# Editing a minibinder against an Escherichia simA domain protein

The target is a simA domain protein from Escherichia.

Target sequence: MRKLLLPLLFMAGTVNAASSVKEICTDYTKYLGHVYGFAVSQDESMRKKLLSDMKRLKLSEAMVQQELYKVATNENAKYQYSRLLNPDANEINRSTFDYMVKACETAPDFAIPSWGGAGGEQCRQ

Starting binder: QEKKEKFDYDEAEKVAETRDIEEIVEFVKEYPPKEAGKLLFFFLTYLFINGIDDEFVDEIYRRVQ

Structure prediction before any mutation:
């Protein structure tokens, strides 16, 4: 039993280690869009997407609450995050999404705790 | 001294508040590559939230890459 499980854990760990910076930063940017989506709609489907993001990116509840607070209290943040939810809707949304992906790529371990970064510091603004 | 190894958040915020591309780029370049990356993320997210146009931000990115 244990020997049969080892190859599966190996493959899962290998996949995680092989994830590109662009892939993880794309997932991070989608998460910020989901923060907006849940903040404005309270929709259960958006809540489920945030819970999935937390598992995939190893985000704490505190980090998610901090982003929700930012959207609730900063109209510029709310406006910009709204463009991350549907990047394919128009050229401006796509450009905004790609911007945030590029920003994350400058310091992925700082932006995303699952990469050993201190993600809370990015929310100081 | 400290600017060479670790950035100070209060100082970086004041630089970000200038919204001056030359000031920001020059500040980032005073740090070693890993710390400069964290600074760049800080500046880009600050500017992102404050609605600075993509052309301005792309120029910062190009100059520090």
């Amino acid at each position: 039993m244990r020997k049969l499980l080892l190859p599966l854990l190996f493959m899962a760990g290998t996949v995680n280690a092989a994830s590109s910076v662009k892939e993880i930063c794309t997932d991070y940017t989608k998460y910020l869009g989901h923060v907006y989506g849940f903040a404005v709609s309270q929709d259960e489907s958006m809540r489920k997407k945030l819970l999935s993001d937390m598992k995939r990116l190893k985000l704490s509840e505190a980090m998610v609450q901090q982003e929700l607070y930012k959207v609730a209290t900063n109209e510029n943040a709310k406006y910009q995050y709204s463009r991350l939810l549907n990047p394919d809707a128009n050229e401006i949304n796509r450009s905004t999404f790609d911007y945030m992906v590029k920003a994350c790529e400058t310091a992925p371990d700082f932006a995303i705790p699952s990469w050993g970064g201190a993600g809370g510091e990015q929310c100081r603004q | 001294q400290e600017k060479k190894e670790k950035f100070d958040y209060d100082e970086a915020e004041k630089v970000a508040e200038t919204r001056d591309i030359e000031e920001i780029v020059e500040f980032v370049k005073e740090y070693p590559p890993k710390e400069a990356g964290k600074l760049l993320f800080f500046f880009l997210t600050y500017l992102f939230i404050n609605g600075i146009d993509d052309e301005f931000v792309d120029e910062i990115y190009r100059r520090v890459q």

Every structure and binding outcome here comes from computation, and none from experiment.

## Helix 3 and its neighbours

Design 1 makes the edit F41V and is expected to be a much weaker binder than the start, our initial reference. From binder helix 3, F41 lies against target A103, C104, F110 and A111 and forms a backbone hydrogen bond with T106. The variant cannot be placed reliably, perhaps because valine is too short to cover that largely nonpolar patch.

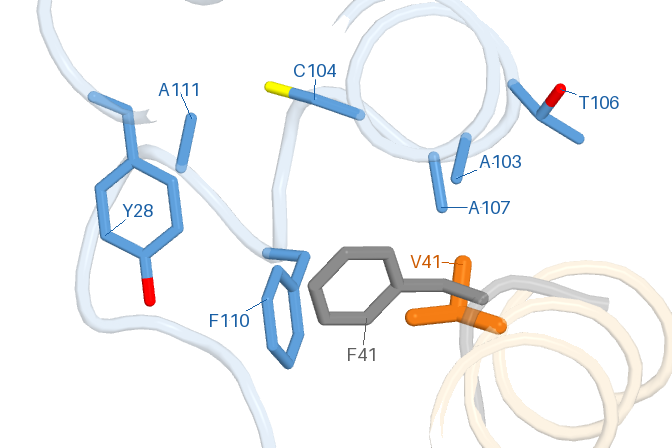
F41V near target A103, C104, F110 and A111, with the old side chain gray, the new one orange and target residues blue. Throughout, dashed lines are the polar contacts of just the one model drawn; the description keeps to bonds found in a majority of the models.

With I49D/V57L, design 2 is expected to be a stronger binder and becomes the reference. In helix 3, I49 touched target K70, N76 and A77. Aspartate forms a salt bridge with K70 and a backbone-to-backbone hydrogen bond with A77, while position 57 in helix 4 still meets target Y99. The charge pairing is a plausible cause, but neither edit is tested alone.

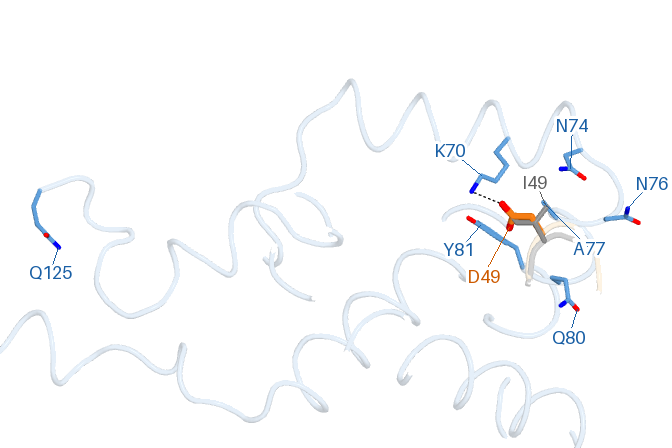
I49D among target K70, N74, N76 and A77.

Design 3, G37Q/F48M, is predicted to bind much more weakly. In helix 3, G37 makes a backbone hydrogen bond with target T106, and F48 sits among target Q80, Y81, L84, T96, Y99 and M100. The variant has no dependable placement. Glutamine could crowd a close approach, or methionine could fill the ring's space poorly.

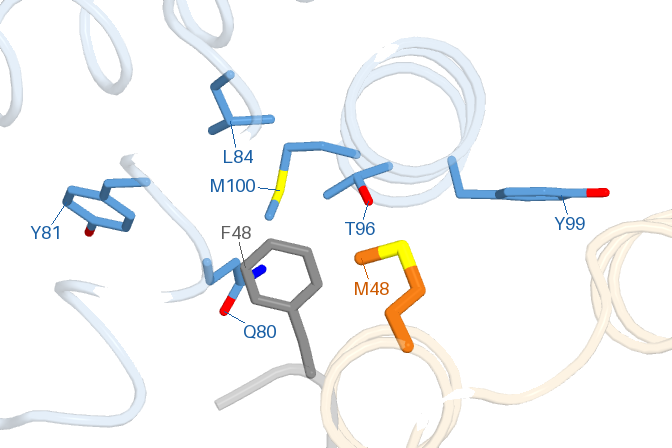
F48M among target Q80, Y81, L84, T96, Y99 and M100.

K34G leaves the expected binding of design 4 about unchanged, and the reference stays. This helix 3 lysine formed a salt bridge with target D109, whereas glycine makes no lasting contact; binder F48 also loses touch with target L84. The bridge seems dispensable, as exposed charge pairs often are when water competes for them.

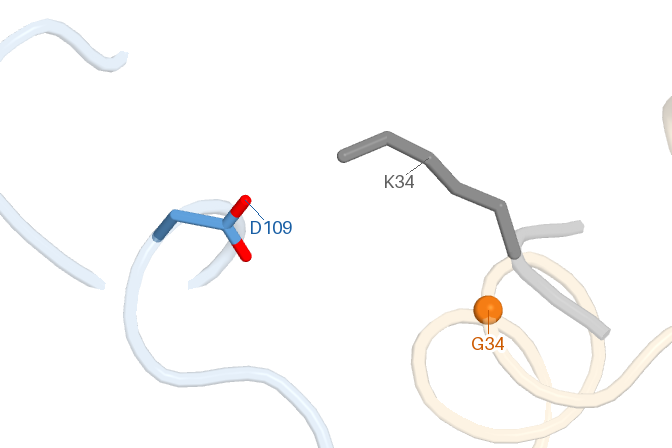
K34G beside target D109.

A much weaker binder is expected from D49R in design 5. The reference's aspartate pairs with target K70, and arginine would bring a longer, positive side chain to that lysine. Repulsion or crowding could explain why no convincing complex emerges.

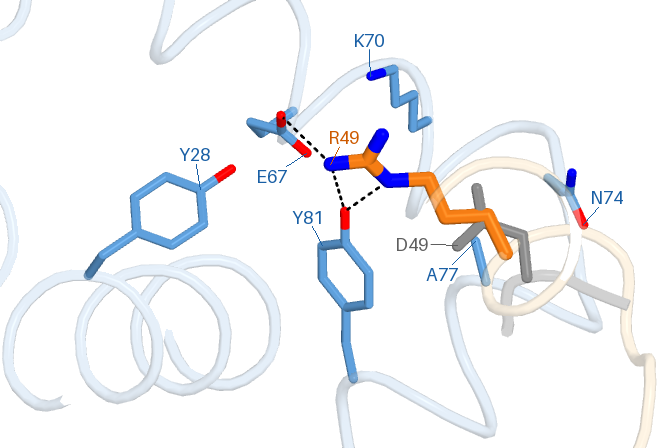
D49R near target K70, N74, A77 and Y81.

## The middle of helix 3

Design 6 combines L40Q/F41V and is expected to be a far weaker binder. Binder L40 rests on target T106, next to the patch F41 covers, and the variant's placement is uncertain. F41V had a similar result alone, so this says little about glutamine at 40.

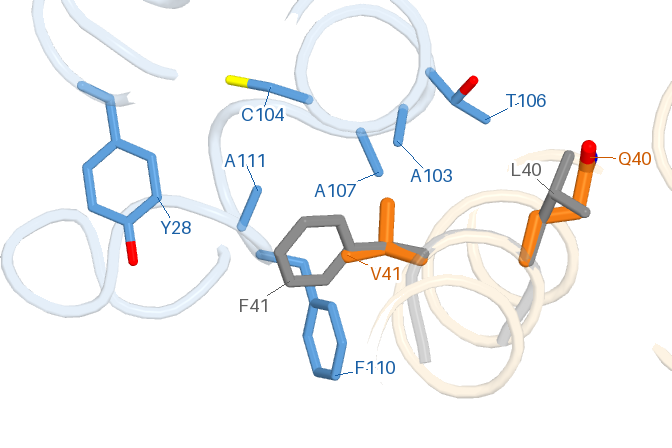
L40Q/F41V near target A103, C104, T106 and F110.

For design 7, F41M/F48W, the prediction is also much weaker binding. Methionine replaces the ring against target A103 and F110, and tryptophan enlarges the one between target Y81 and Y99. No trustworthy complex results. Both replacements are hydrophobic, which suggests that shape matters too, though either could be responsible.

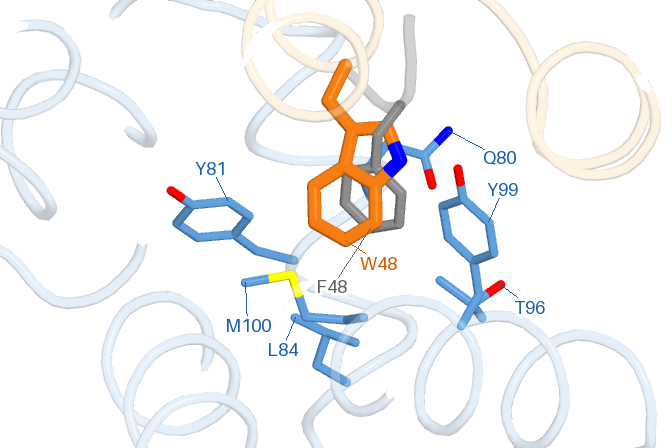
F48W among target Q80, Y81, T96, Y99 and M100.

L44Y makes design 8 a much weaker predicted binder. Binder L44 lies between the two phenylalanines on helix 3, touching target Y99 and A103, with a backbone hydrogen bond to Y99. The variant cannot be positioned with confidence; tyrosine may be too bulky here.

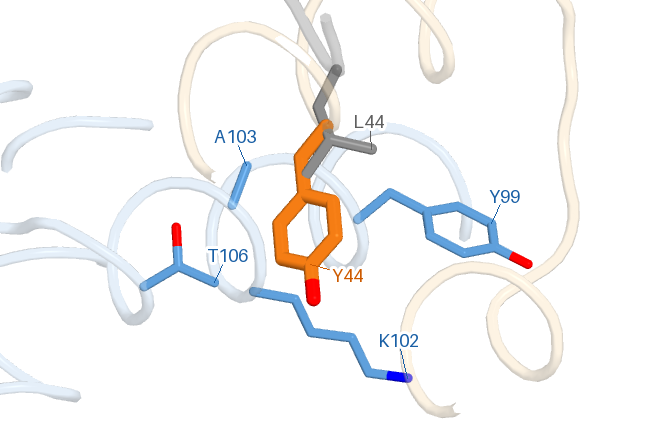
L44Y near target Y99, K102, A103 and T106.

Design 9 carries L44Q and is likewise expected to bind far more weakly. Leucine's contacts with target Y99 and A103 give way to an uncertain placement. Glutamine is closer to leucine in size, so the likely cost is burying a polar amide without good partners.

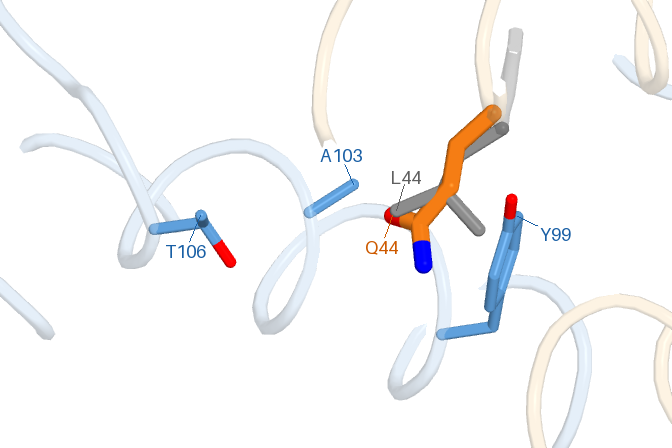
L44Q beside target Y99, A103 and T106.

On its own, L40Q gives design 10 weaker expected binding. Glutamine still touches target T106, as leucine did, so the contacts do not explain the drop. Leucine may simply suit the threonine's methyl group better.

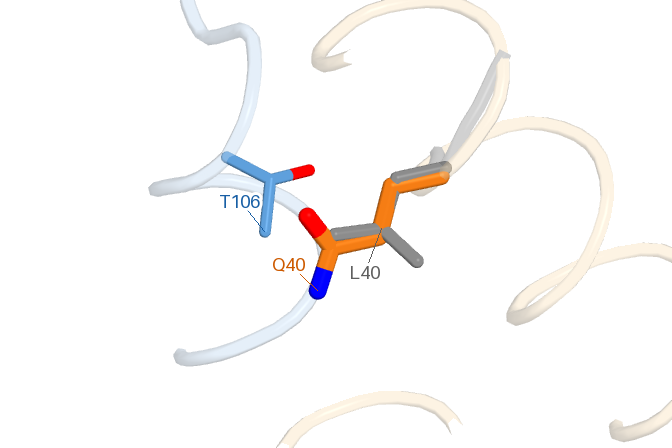
L40Q next to target T106.

Design 11, with L40F, is expected to be a much weaker binder. Where leucine met target T106, the ring yields no reliable complex. Taken with glutamine, this suggests that position 40 needs both nonpolar character and moderate size.

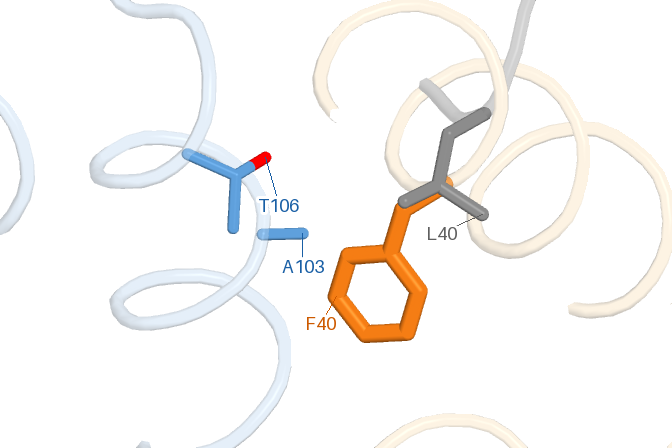
L40F near target A103 and T106.

## Helix 4 and the adjoining face of helix 3

D54L is expected to make design 12 a much stronger binder, and it becomes the reference. In helix 4, D54 hydrogen-bonded to target S95; leucine instead lies against target S95, T96 and Y99. Covering that surface with a nonpolar group probably outweighs the lost bond. The gain comes even though binder F41 loses its hydrogen bond to target T106, and F48 its contact with target L84.

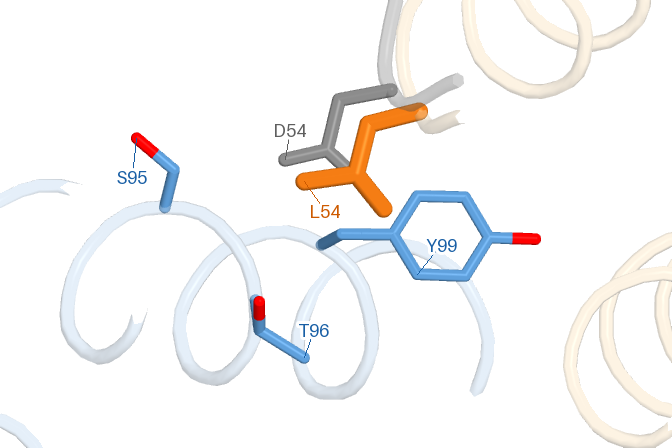
D54L against target S95, T96 and Y99.

Design 13 introduces K34E/L54D and is predicted to be a weaker binder. Position 34 has no persistent target contact before or after. Aspartate at 54 trades leucine's packing for the old hydrogen bond to target S95, and binder F41 regains its bond to target T106. The reversal at 54 is the likelier cause, although an effect of K34E cannot be excluded.

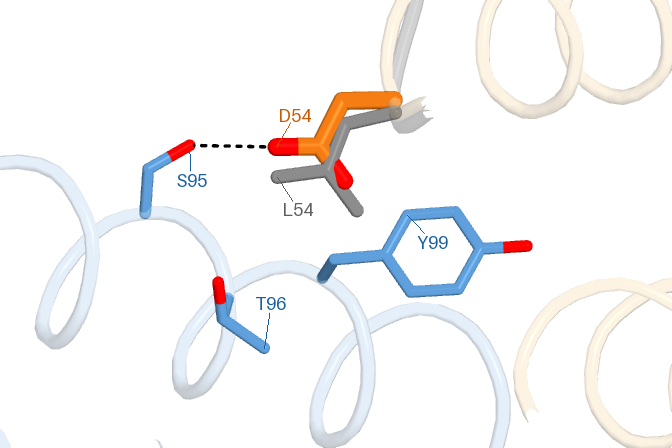
L54D beside target S95, T96 and Y99.

Much weaker binding is expected for design 14, L44A. Alanine still touches target Y99 but loses the hydrogen bond to it and the contact with A103. Binder L40 leaves target T106 and D49 loses its backbone bond with target A77, while binder Y9 picks up target F110. The small side chain may leave a gap that lets the binder shift.

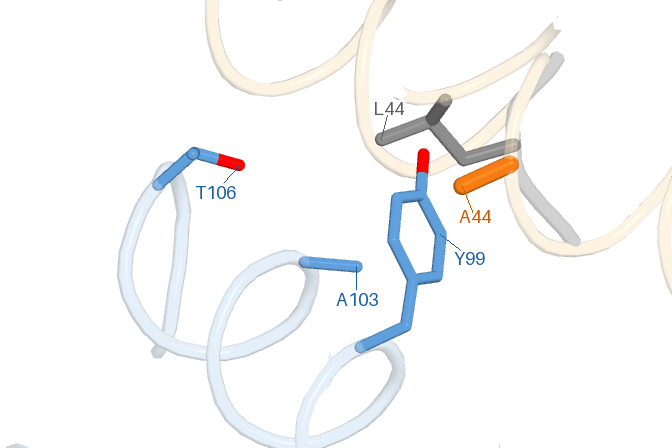
L44A near target Y99, A103 and T106.

With Y61M, design 15 is expected to be a far weaker binder. This helix 4 tyrosine lay against target K102 and T106, whereas methionine meets Y99 and K102. Binder G37 also loses its bond to target T106, and T45 its contact with target M100. The broad ring may help seat both helices.

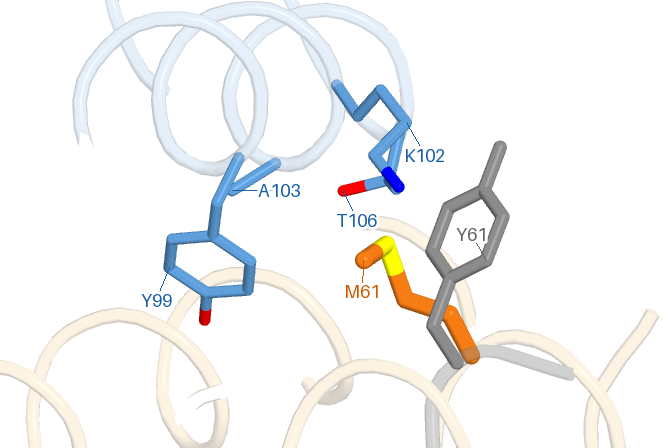
Y61M among target Y99, K102, A103 and T106.

## The two ends of the helix 3 contact surface

Design 16, K38L/F48L, has much weaker predicted binding. Binder K38 lies against target F110 at one end of the surface, and F48 nestles by target Y81 and Y99 toward the other. The variant has no credible placement. Leucine may underfill the ring's site, but the loss of lysine could contribute as well.

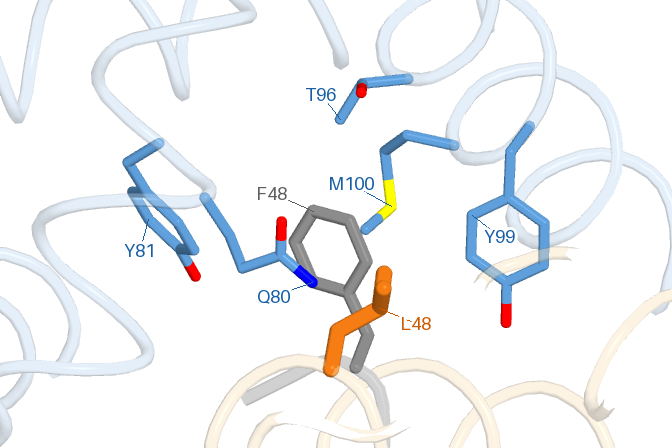
F48L near target Q80, Y81, Y99 and M100, with the variant laid onto the earlier design's pose.

N50Q gives design 17, which is expected to be a stronger binder and takes over as the reference. In helix 3, N50 only grazed target N76, while Q50 makes a backbone hydrogen bond with it. The extra methylene may provide the reach for that polar contact.

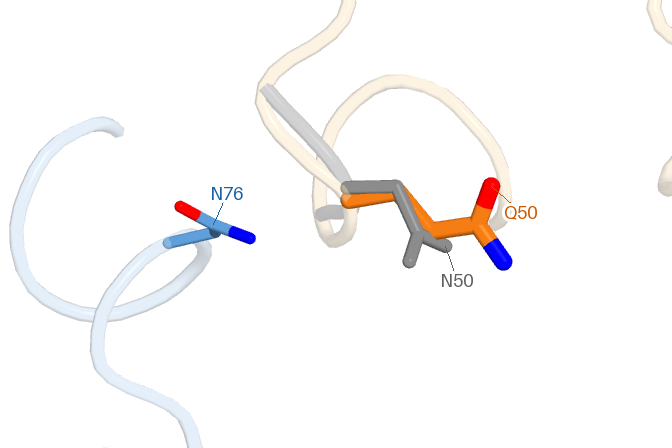
N50Q beside target N76.

Design 18 makes the edit D49H and is expected to bind much more weakly. Histidine still touches target K70 and A77 and adds a hydrogen bond to Y81. It gives up the K70 salt bridge and the backbone hydrogen bonds that the reference has with target N74 and A77, and binder I52 loses its bond to target Q80. New salt bridges from binder E13 and K34 to target R124 and D109, respectively, do not compensate. As with arginine, the result suggests that this site prefers a small, negative side chain.

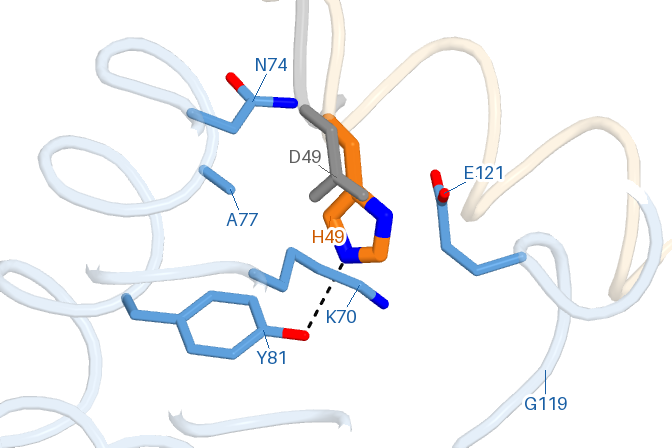
D49H among target K70, N74, A77 and Y81.

Applied to the current reference, L44Y again gives a much weaker expected binder in design 19. This time a complex is modelled: tyrosine touches target Y99, A103 and T106 but lacks leucine's hydrogen bond to Y99. Binder F48 regains target L84, yet L40, D49 and I52 lose their links to target T106, N74 and Q80, respectively. The larger ring plausibly pushes its neighbours out of position.

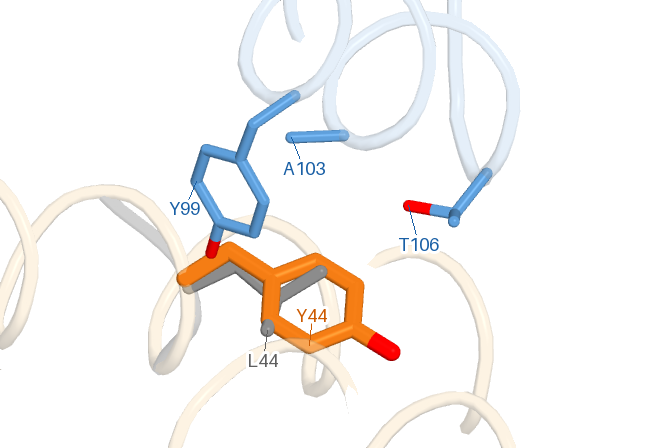
L44Y against target Y99, A103 and T106.

## The whole interface

Design 17 is the best overall, carrying I49D/N50Q/D54L/V57L. It is expected to be a much stronger binder than the start, and its interface is predicted with confidence.

Final binder: QEKKEKFDYDEAEKVAETRDIEEIVEFVKEYPPKEAGKLLFFFLTYLFDQGIDLEFLDEIYRRVQ

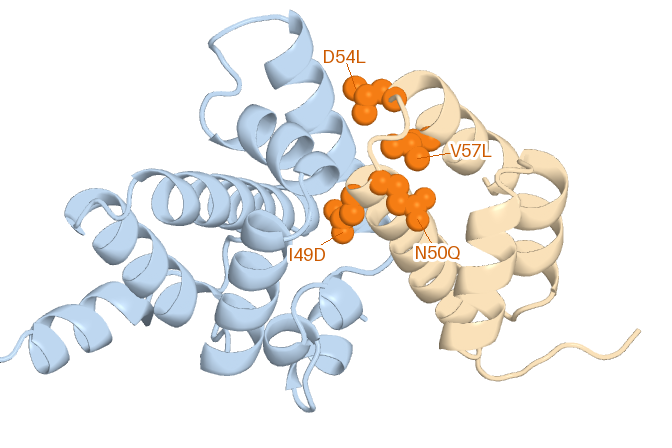
The final complex, with the target pale blue, the binder pale orange and side chains that differ from the start as orange spheres.

For this target, the predictions favor a closely fitted nonpolar stripe on binder helix 3. F41 covers target A103, C104, F110 and A111, L44 meets Y99 and A103, and L40 rests on T106. Binder F48 lies among target Y81, Y99 and M100; it seems worth keeping, as do G37 and K38, though none was edited alone. On helix 4, the predictions favor leucine at 54 against target S95 and Y99, and tyrosine at 61 against K102 and T106.

Beside that stripe, they favor specific polar partners: aspartate at 49 for target K70 and glutamine at 50 for target N76. The salt bridge from binder K34 appears optional. The changes predicted to weaken binding, and so to avoid, are valine at 41, a larger, smaller or polar residue at 44, a polar or aromatic one at 40, arginine or histidine at 49, a return to aspartate at 54, and methionine at 61.